Mutations in an antibody Fv designed against Aliiroseovarius thermonuclease

The target was thermonuclease from Aliiroseovarius.

Target sequence (residues cited without a prefix): MDTNLVIYCGLTLLIFYTLAERIAPVPRVNEIDGCRLGYVYDGDTVELKCPDRKRTARLVGFDTPETKDPGCAAEKALGDRATARLRQIVDGASISFQHEGYDKFGRELVRMTADGRDVGDALISEGLAVRYDRGSRINWCKRLNG

Starting Fv (heavy chain H: and light chain L:, each numbered sequentially): VH: QVQLVQSGAEVKKPGSSVKVSCKASGYTSSVNFIHWVRQAPGQGLEWIGYIDVPPRDTEYNQKFKDKATITADESTNTAYMELSSLRSEDTAVYYCAREDDDDLYWGQGTLVTVSS VL: DIQMTQSPSTLSASVGDRVTITCSASSSTILVHWYQQKPGKAPKLLIYTVSKLESGVPARFSGSGSGTEFTLTISSLQPDDFATYYCHQDYYTPHTFGQGTKVEVK

Predicted structure:
């Protein structure tokens, strides 16, 4: 195989790579100011990627167990499952956000749907979250008998 | 308590590079942003960028994107900022700051002096 | 980019004075914070999210504002308050600081 053929194949592959990036699927997002879903930190905390900002957002309407500073092993285990499940739910899904305000420290409060379904409703139906609207958060370790 | 300890002062020649470290302890949140801010002598504060740990995503002020490289080592809870192609105007105190979902904590600062 | 413009750049004041520092944003923002900095020290957070007083900060410090106009007020200046003050927005990327306001002894 001569050197010119190798160079031509390399350039052709680069062209296909750049074309593939232009047409690669991106999750559809019903936007808050042009924002899309970024990283899923845990079962109720995500990143919003906006043209003009990247912000942590709290998903409203439900509460998931803590994963980083859990009160017990059972809480961490369920929180890890909730996180993994949320990542599955949003993978390849059509995502929309409804902005519902800001919390005490300026974090965005959003309601998120994936393919038309509130992700909180999905997690609650699978036993990975509880309904939460305000007030005291539950003690997951007590609930889980941990 | 969250505490940030930065590496010591550096004296560098123009054209060289420097890597400043920022060791954090006391994590209590699933969200952990490490920001870098600089302050030239007698000047104000400038935001350089941050790294989001995890997933190790970075964001830079466009002014610094060809100057600074921000990285992190989760195993040691240490963030790094490397400054390349140093010039005299890069002389400044460089701060790291940790953002989580509750607050923002500052390191003590690292003086980088660029002189021949 | 949102430019944060502080006024005044320098302010001469006496102990007991009411001090007001303003910060104008080039476009609307929500998360404006105020820092105090003394020579050789890291910035110290005073006010977060426009008007919330940081723990351990004296009640003589207050913040207000919305949209593009934000204010830090020191109701009765104390000797410990001679310092440089910065406003800061971190809602939009890049995060930006005001140029600073030096409060010095008259």
């Amino acid at each position: 195989m001569d050197t010119n053929l190798v160079i031509y194949c390399g350039l052709t592959l680069l062209i296909f790579y750049t074309l593939a990036e232009r047409i690669a699927p991106v999750p559809r997002v019903n936007e808050i100011d042009g924002c899309r879903l970024g990283y899923v930190y845990d079962g109720d905390t995500v990143e919003l990627k906006c043209p003009d900002r990247k912000r942590t957002a709290r998903l409203v309407g439900f509460d998931t167990p803590e994963t980083k500073d859990p009160g017990c092993a059972a809480e961490k285990a369920l929180g890890d499952r909730a996180t993994a499940r949320l990542r599955q739910i949003v993978d390849g899904a059509s995502i929309s956000f409804q902005h519902e305000g800001y919390d005490k420290f300026g974090r965005e409060l959003v309601r998120m749907t994936a393919d038309g379904r509130d992700v909180g409703d999905a997690l609650i139906s699978e036993g990975l979250a509880v309904r939460y609207d305000r007030g005291s958060r539950i003690n997951w370790c007590k609930r889980l008998n941990g | 308590q969250v505490q940030l300890v930065q590496s010591g002062a550096e004296v560098k020649k123009p054209g060289s590079s420097v890597k400043v470290s920022c060791k954090a302890s006391g994590y209590t949140s699933s969200v952990n942003f490490i920001h870098w801010v600089r302050q030239a002598p007698g000047q104000g504060l400038e935001w350089i960028g941050y790294i989001d740990v995890p997933p190790r995503d970075t964001e830079y002020n466009q002014k610094f994107k060809d100057k600074a490289t921000i990285t992190a080592d989760e195993s040691t809870n240490t963030a790094y900022m490397e400054l390349s192609s140093l010039r005299s105007e890069d002389t400044a105190v460089y701060y790291c700051a940790r953002e989580d979902d509750d607050d923002l904590y500052w390191g003590q600062g690292t003086l980088v002096t660029v002189s021949s | 980019d949102i430019q944060m413009t502080q006024s005044p750049s320098t302010l001469s004041a006496s102990v007991g004075d009411r001090v007001t520092i303003t910060c104008s944003a080039s476009s609307s923002t929500i998360l404006v914070h105020w820092y105090q900095q003394k020579p050789g020290k890291a910035p110290k957070l005073l006010i977060y999210t426009v008007s919330k007083l940081e723990s351990g900060v004296p009640a003589r410090f207050s913040g207000s504002g919305s949209g593009t106009e934000f204010t830090l007020t020191i109701s009765s200046l104390q000797p410990d308050d001679f310092a440089t003050y910065y406003c800061h927005q971190d809602y939009y990327t890049p995060h930006t600081f005001g140029q600073g306001t030096k409060v010095e002894v008259k």

All structures and binding outcomes described here were predicted by computer, and none was measured.

The first mutant was H:Ser30Ala/H:Asp102Leu/L:Thr93Val. H:Ser30 had hydrogen-bonded to Asp42, H:Asp102 had grazed Phe105, and L:Thr93 had shared a backbone hydrogen bond with Asp52. Predicted binding was greatly reduced, and the starting design remained the incumbent. The complex could not be modelled reliably, so loss of the serine hydroxyl was only one possible cause.

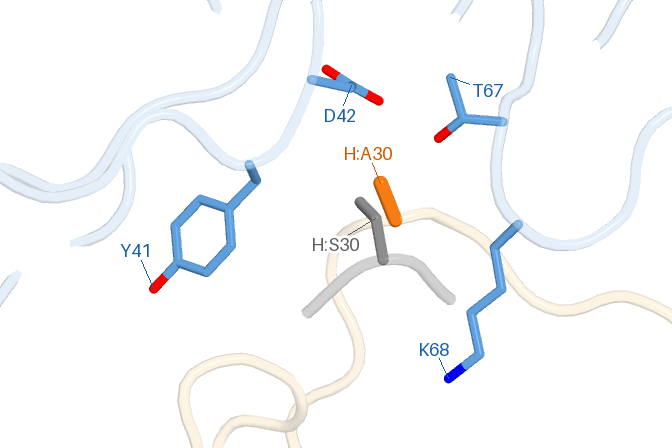
H:Ser30Ala with target Tyr41, Asp42, Thr67 and Lys68, showing the old side chain in gray, the new one in orange and target residues in blue. In every panel, a dashed line is a polar contact in that particular model; the text follows the consensus of the predictions, so the two can differ.

L:Tyr92Trp enlarged a CDR-L3 ring that lay against Asp52. The mutation was computed to be unfavorable. Tryptophan kept that contact, but neighboring L:Tyr91 traded its hydrogen bond to Arg53 for a backbone bond to Arg55, and H:Tyr27 left Lys68. The larger ring may have disturbed the seating of the loop.

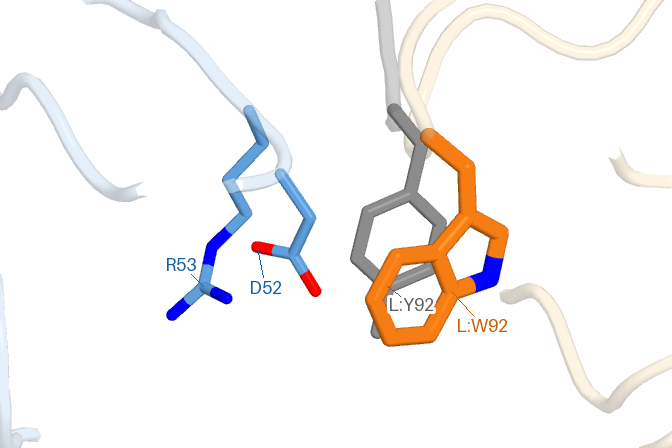
L:Tyr92Trp with target Asp52 and Arg53.

H:Pro54Ala replaced a CDR-H2 proline that only brushed Tyr39 and Tyr41. Predicted binding improved greatly, and the mutant became the incumbent. Alanine packed against both tyrosines, although H:Tyr27 lost contact with Lys68 and H:Phe33 with Tyr41. Removing the proline ring probably let the loop settle closer to this aromatic patch.

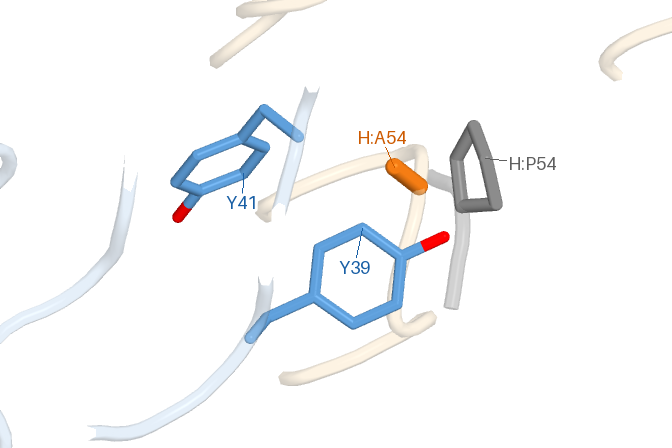
H:Pro54Ala with target Tyr39 and Tyr41.

In H:Thr28Asn/L:Leu31Phe/L:Tyr92Asp, the original threonine had skimmed Lys68 and Asp69, the leucine had rested on Gly106, and the tyrosine on Asp52. Predicted binding was essentially unchanged, and the incumbent stood. L:Phe31 added contact with Tyr102, H:Asn28 remained peripheral, and L:Asp92 scarcely reached the target, while the backbone hydrogen bonds of L:Asp90 and L:Thr93 were lost. The effects may have been small or may have cancelled.

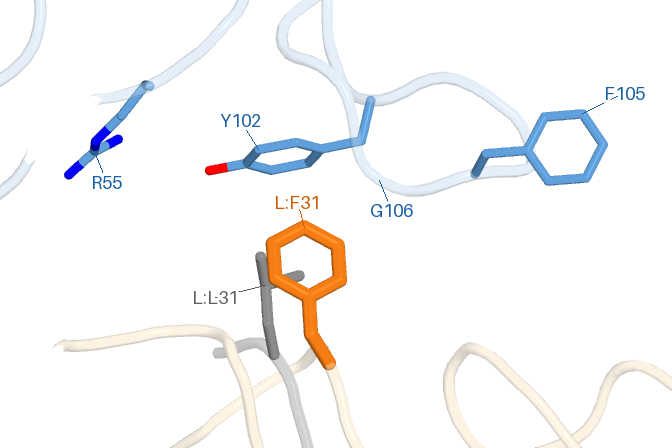
L:Leu31Phe with target Arg55, Tyr102, Phe105 and Gly106.

L:Leu31Phe was then made alone, at the CDR-L1 contact with Gly106. It was computed to be neutral and was not retained. The ring again reached Tyr102, and L:Tyr48 met Phe105, but L:Asp90 lost its backbone bond to Arg55, perhaps offsetting the added packing.

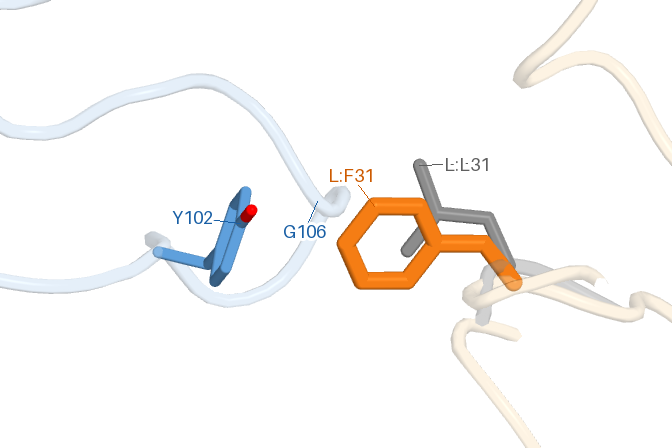
L:Leu31Phe with target Tyr102 and Gly106, the previous binder superimposed on the new pose.

H:Ser29Asp put a charge on a CDR-H1 position in marginal contact with Lys68. Predicted binding stayed about level, leaving the incumbent in place. Aspartate formed no salt bridge with the lysine and was probably too peripheral to matter.

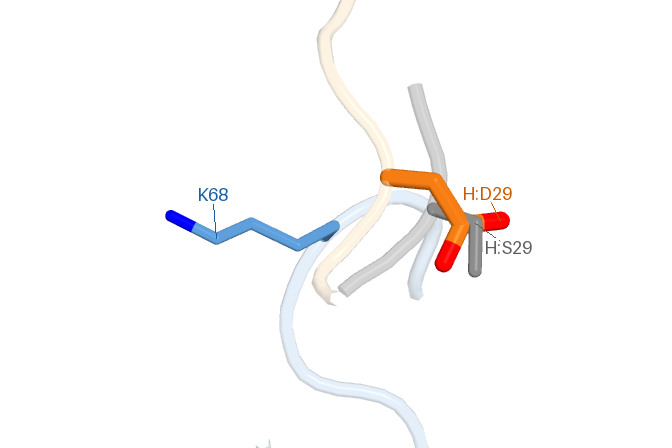
H:Ser29Asp with target Lys68.

H:Val31Met lengthened a CDR-H1 side chain that sat against Tyr41. The change was expected to hurt binding. Methionine kept Tyr41 and also reached Thr56 and Arg107, but the backbone bond between L:Thr93 and Asp52 disappeared. Accommodating the longer chain may have shifted the Fv at the expense of CDR-L3.

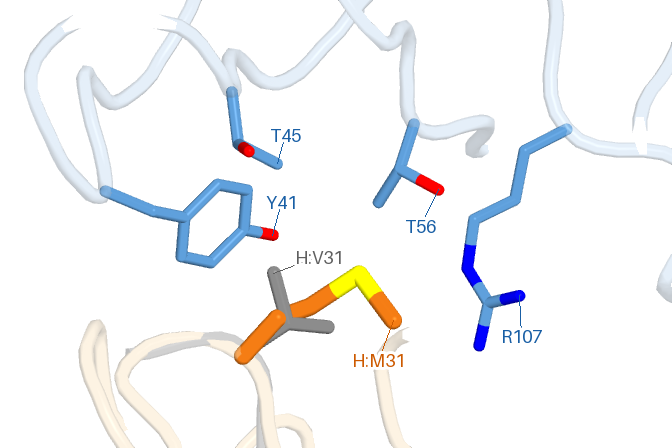
H:Val31Met with target Tyr41, Thr45, Thr56 and Arg107.

H:Asp52Leu removed a CDR-H2 carboxylate that contacted and hydrogen-bonded to Tyr41 while lying near the like-charged Glu47. Predicted binding fell sharply. Leucine preserved only the packing, and H:Asp101 moved its salt bridge from Arg107 to Arg58. The hydrogen bond was apparently worth more than any relief of charge repulsion.

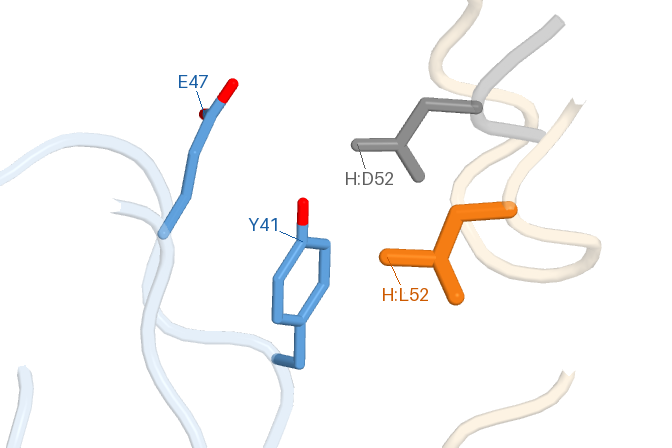
H:Asp52Leu with target Tyr41 and Glu47.

L:Ile30Pro/L:Leu31Phe/L:Lys52Asn altered the CDR-L1 residues touching Tyr102 and Gly106, respectively, and a CDR-L2 lysine without a stable partner. The combination was computed to be favorable and became the incumbent. L:Pro30 and L:Phe31 both lay on Tyr102, and L:Asn52 grazed Lys104. L:Tyr48 gained packing with Phe105, L:Thr49 with Lys104 and H:Val31 with Thr56, while H:Asp57 lost its salt bridge to Lys54. Proline may have stiffened the loop, and removing a positive charge may have eased the approach to Lys104. Since L:Leu31Phe alone had been neutral, the gain seemed to require at least one of the other mutations.

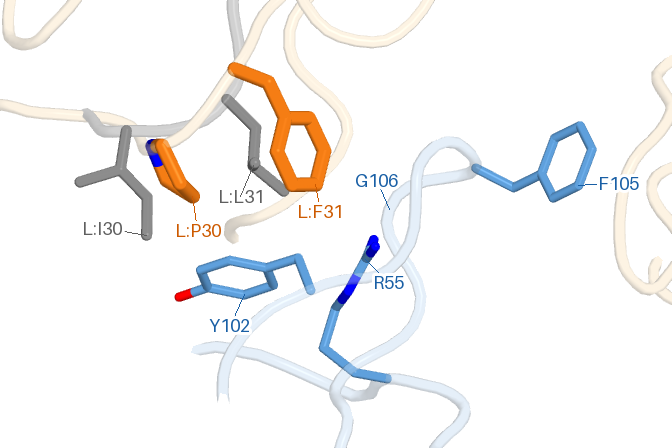
L:Leu31Phe and L:Ile30Pro with target Arg55, Tyr102, Phe105 and Gly106.

Next came H:Asp101Glu/L:Pro30Asn/L:Phe31Leu. The CDR-H3 aspartate by then only skirted Phe105 and Arg107, while both light-chain residues contacted Tyr102 and the phenylalanine also covered Gly106. Predicted binding was reduced. H:Glu101 formed a salt bridge with Arg107 and a hydrogen bond with Thr45, but approached the acidic Asp42. L:Asn30 hydrogen-bonded to Tyr102, whereas L:Leu31 no longer reached it, and packing around Lys104 and Phe105 thinned. Lost packing and charge repulsion plausibly outweighed the new polar bonds, though no single mutation could be blamed.

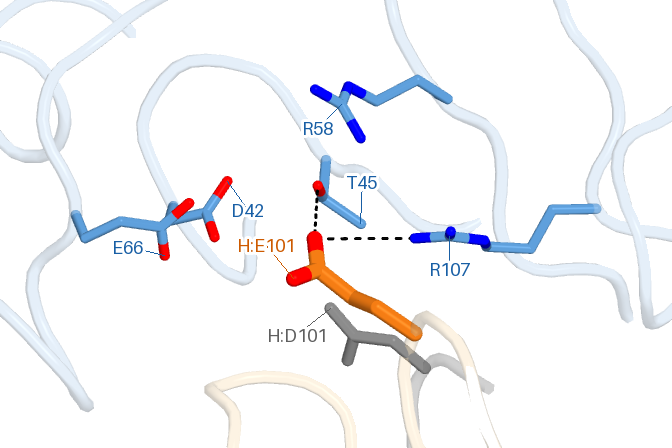
H:Asp101Glu with target Asp42, Thr45, Arg58, Glu66 and Arg107.

H:Asp52Leu was repeated on the newer incumbent, in which the aspartate still bonded to Tyr41 near Glu47. It was again computed to be unfavorable, though less severely. Leucine lay against Tyr41 and Glu47, and H:Asp57 regained its salt bridge to Lys54, but these contacts seemingly could not replace the hydrogen bond.

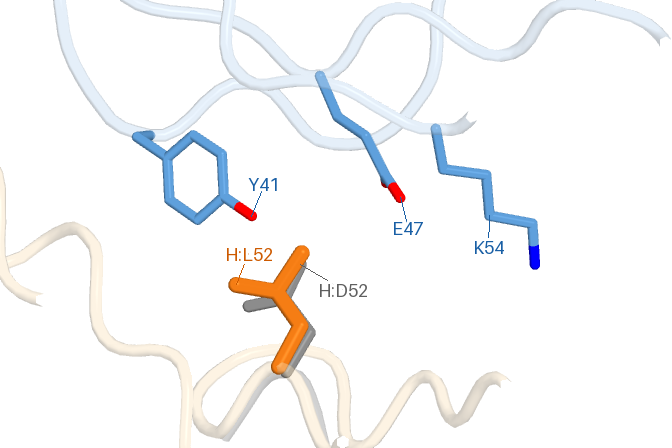
H:Asp52Leu with target Tyr41, Glu47 and Lys54.

H:Tyr50Trp enlarged a CDR-H2 residue that just reached Lys54. Predicted binding was about the same, and the mutation was not carried forward. Tryptophan, H:Phe33 and H:Asp52 all packed against Lys54, and H:Asp57 formed a salt bridge to it, while L:Tyr91 lost packing with Glu108. The contacts did not clearly explain the lack of benefit.

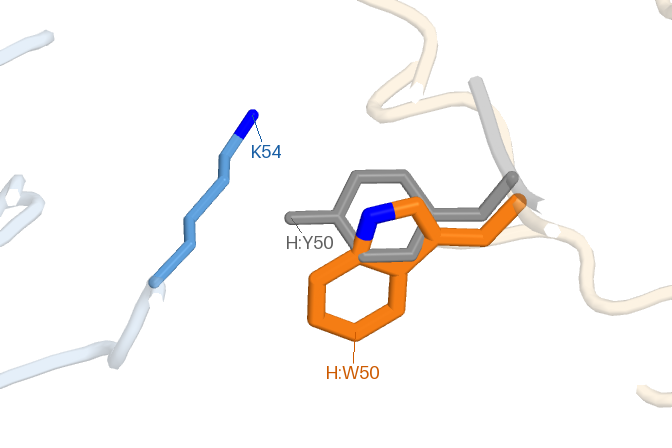
H:Tyr50Trp with target Lys54.

H:Tyr50Ser/H:Asp52Leu/L:Tyr91Asn changed those same heavy-chain neighbors of Lys54 and Tyr41, together with a CDR-L3 tyrosine that hydrogen-bonded to Arg53, Tyr102 and Glu108 and nestled among them and Arg55. The set was expected to hurt binding severely. L:Asn91 made only glancing contact with the arginines, H:Ser50 had no lasting partner, and H:Leu52 offered packing alone. Emptying the L:Tyr91 site probably contributed, but the leucine had already been unfavorable by itself.

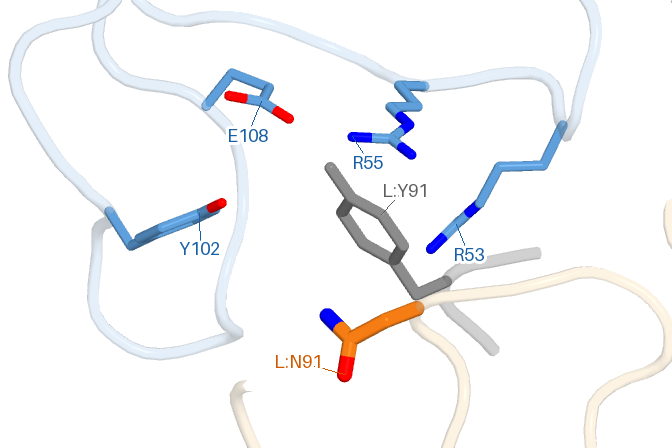
L:Tyr91Asn with target Arg53, Arg55, Tyr102 and Glu108.

H:Phe33Ile replaced a CDR-H1 ring that rested on Thr56. Predicted binding improved, making this mutant the incumbent. Isoleucine packed against Lys54 instead, as did H:Asp52, and L:Tyr92 gained contact with Arg53, while H:Val31 left Thr56. The smaller, branched side chain may have better fitted the lysine's aliphatic stem, leaving its charged tip to pair with H:Asp52.

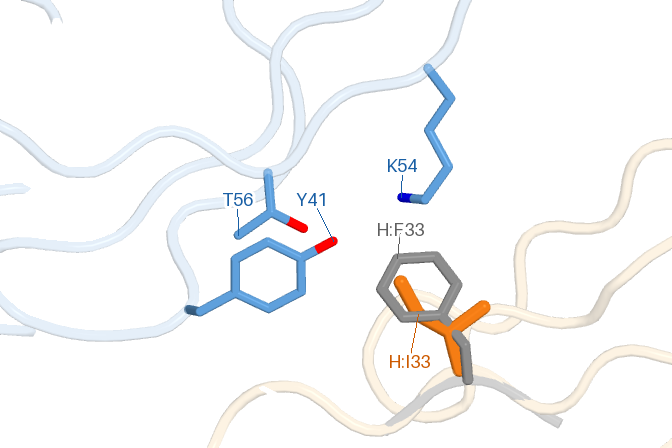
H:Phe33Ile with target Tyr41, Lys54 and Thr56.

In H:Asp52Val/H:Ala54Asp/L:Thr49Tyr, the original aspartate had bonded to Tyr41 and formed a salt bridge with Lys54, and the alanine had lain on Tyr39. The threonine had contacted Lys104 and Phe105 and hydrogen-bonded to the Lys104 backbone. The mutant was computed to be strongly unfavorable. H:Val52 lost both polar interactions, H:Asp54 left Tyr39, and L:Tyr49 shifted to Phe105 and Gly106, bonding to the Phe105 backbone. H:Ser30 and H:Ile33 also lost packing. Disruption around CDR-H2 was a likely cause, although the three effects were not separated.

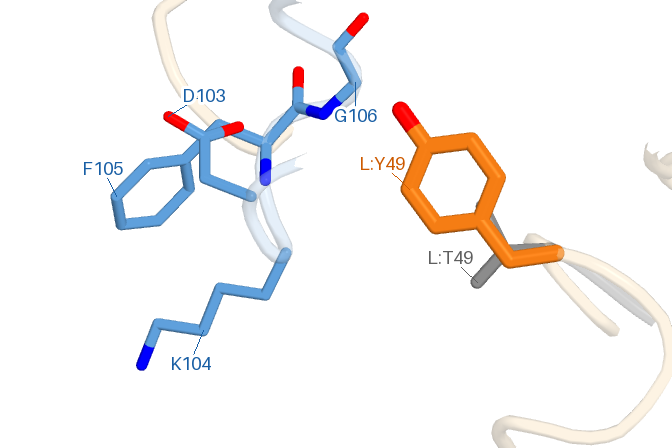
L:Thr49Tyr with target Asp103, Lys104, Phe105 and Gly106, the previous binder superimposed on the new pose.

The best design overall carried H:Phe33Ile/H:Pro54Ala/L:Ile30Pro/L:Leu31Phe/L:Lys52Asn. Its interface was modelled with confidence, and its predicted binding was greatly improved over the start.

Final Fv: VH: QVQLVQSGAEVKKPGSSVKVSCKASGYTSSVNIIHWVRQAPGQGLEWIGYIDVAPRDTEYNQKFKDKATITADESTNTAYMELSSLRSEDTAVYYCAREDDDDLYWGQGTLVTVSS VL: DIQMTQSPSTLSASVGDRVTITCSASSSTPFVHWYQQKPGKAPKLLIYTVSNLESGVPARFSGSGSGTEFTLTISSLQPDDFATYYCHQDYYTPHTFGQGTKVEVK

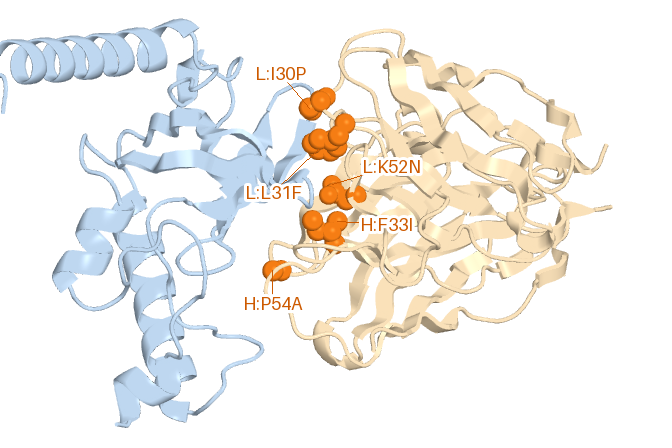
The final complex, with the target in pale blue, the binder in pale orange and side chains that differ from the start as orange spheres.

On the heavy chain, the predictions favored compact side chains facing Tyr39, Tyr41 and Lys54: H:Ala54 over proline, H:Ile33 over phenylalanine and H:Val31 over methionine. Among these they favored the hydrogen-bonding carboxylate of H:Asp52, despite nearby Glu47. On the light chain, they favored L:Pro30 and L:Phe31 against Tyr102 together with a neutral L:Asn52, supported only as a set. They were also consistent with keeping the hydroxyl-bearing H:Ser30 at Asp42, L:Thr49 at Lys104 and L:Tyr91 among Arg53, Tyr102 and Glu108, although these were changed only in combinations. They argued against an aliphatic replacement for H:Asp52 and against added bulk at H:Val31 or L:Tyr92, and extra contacts alone were no assurance of better predicted binding.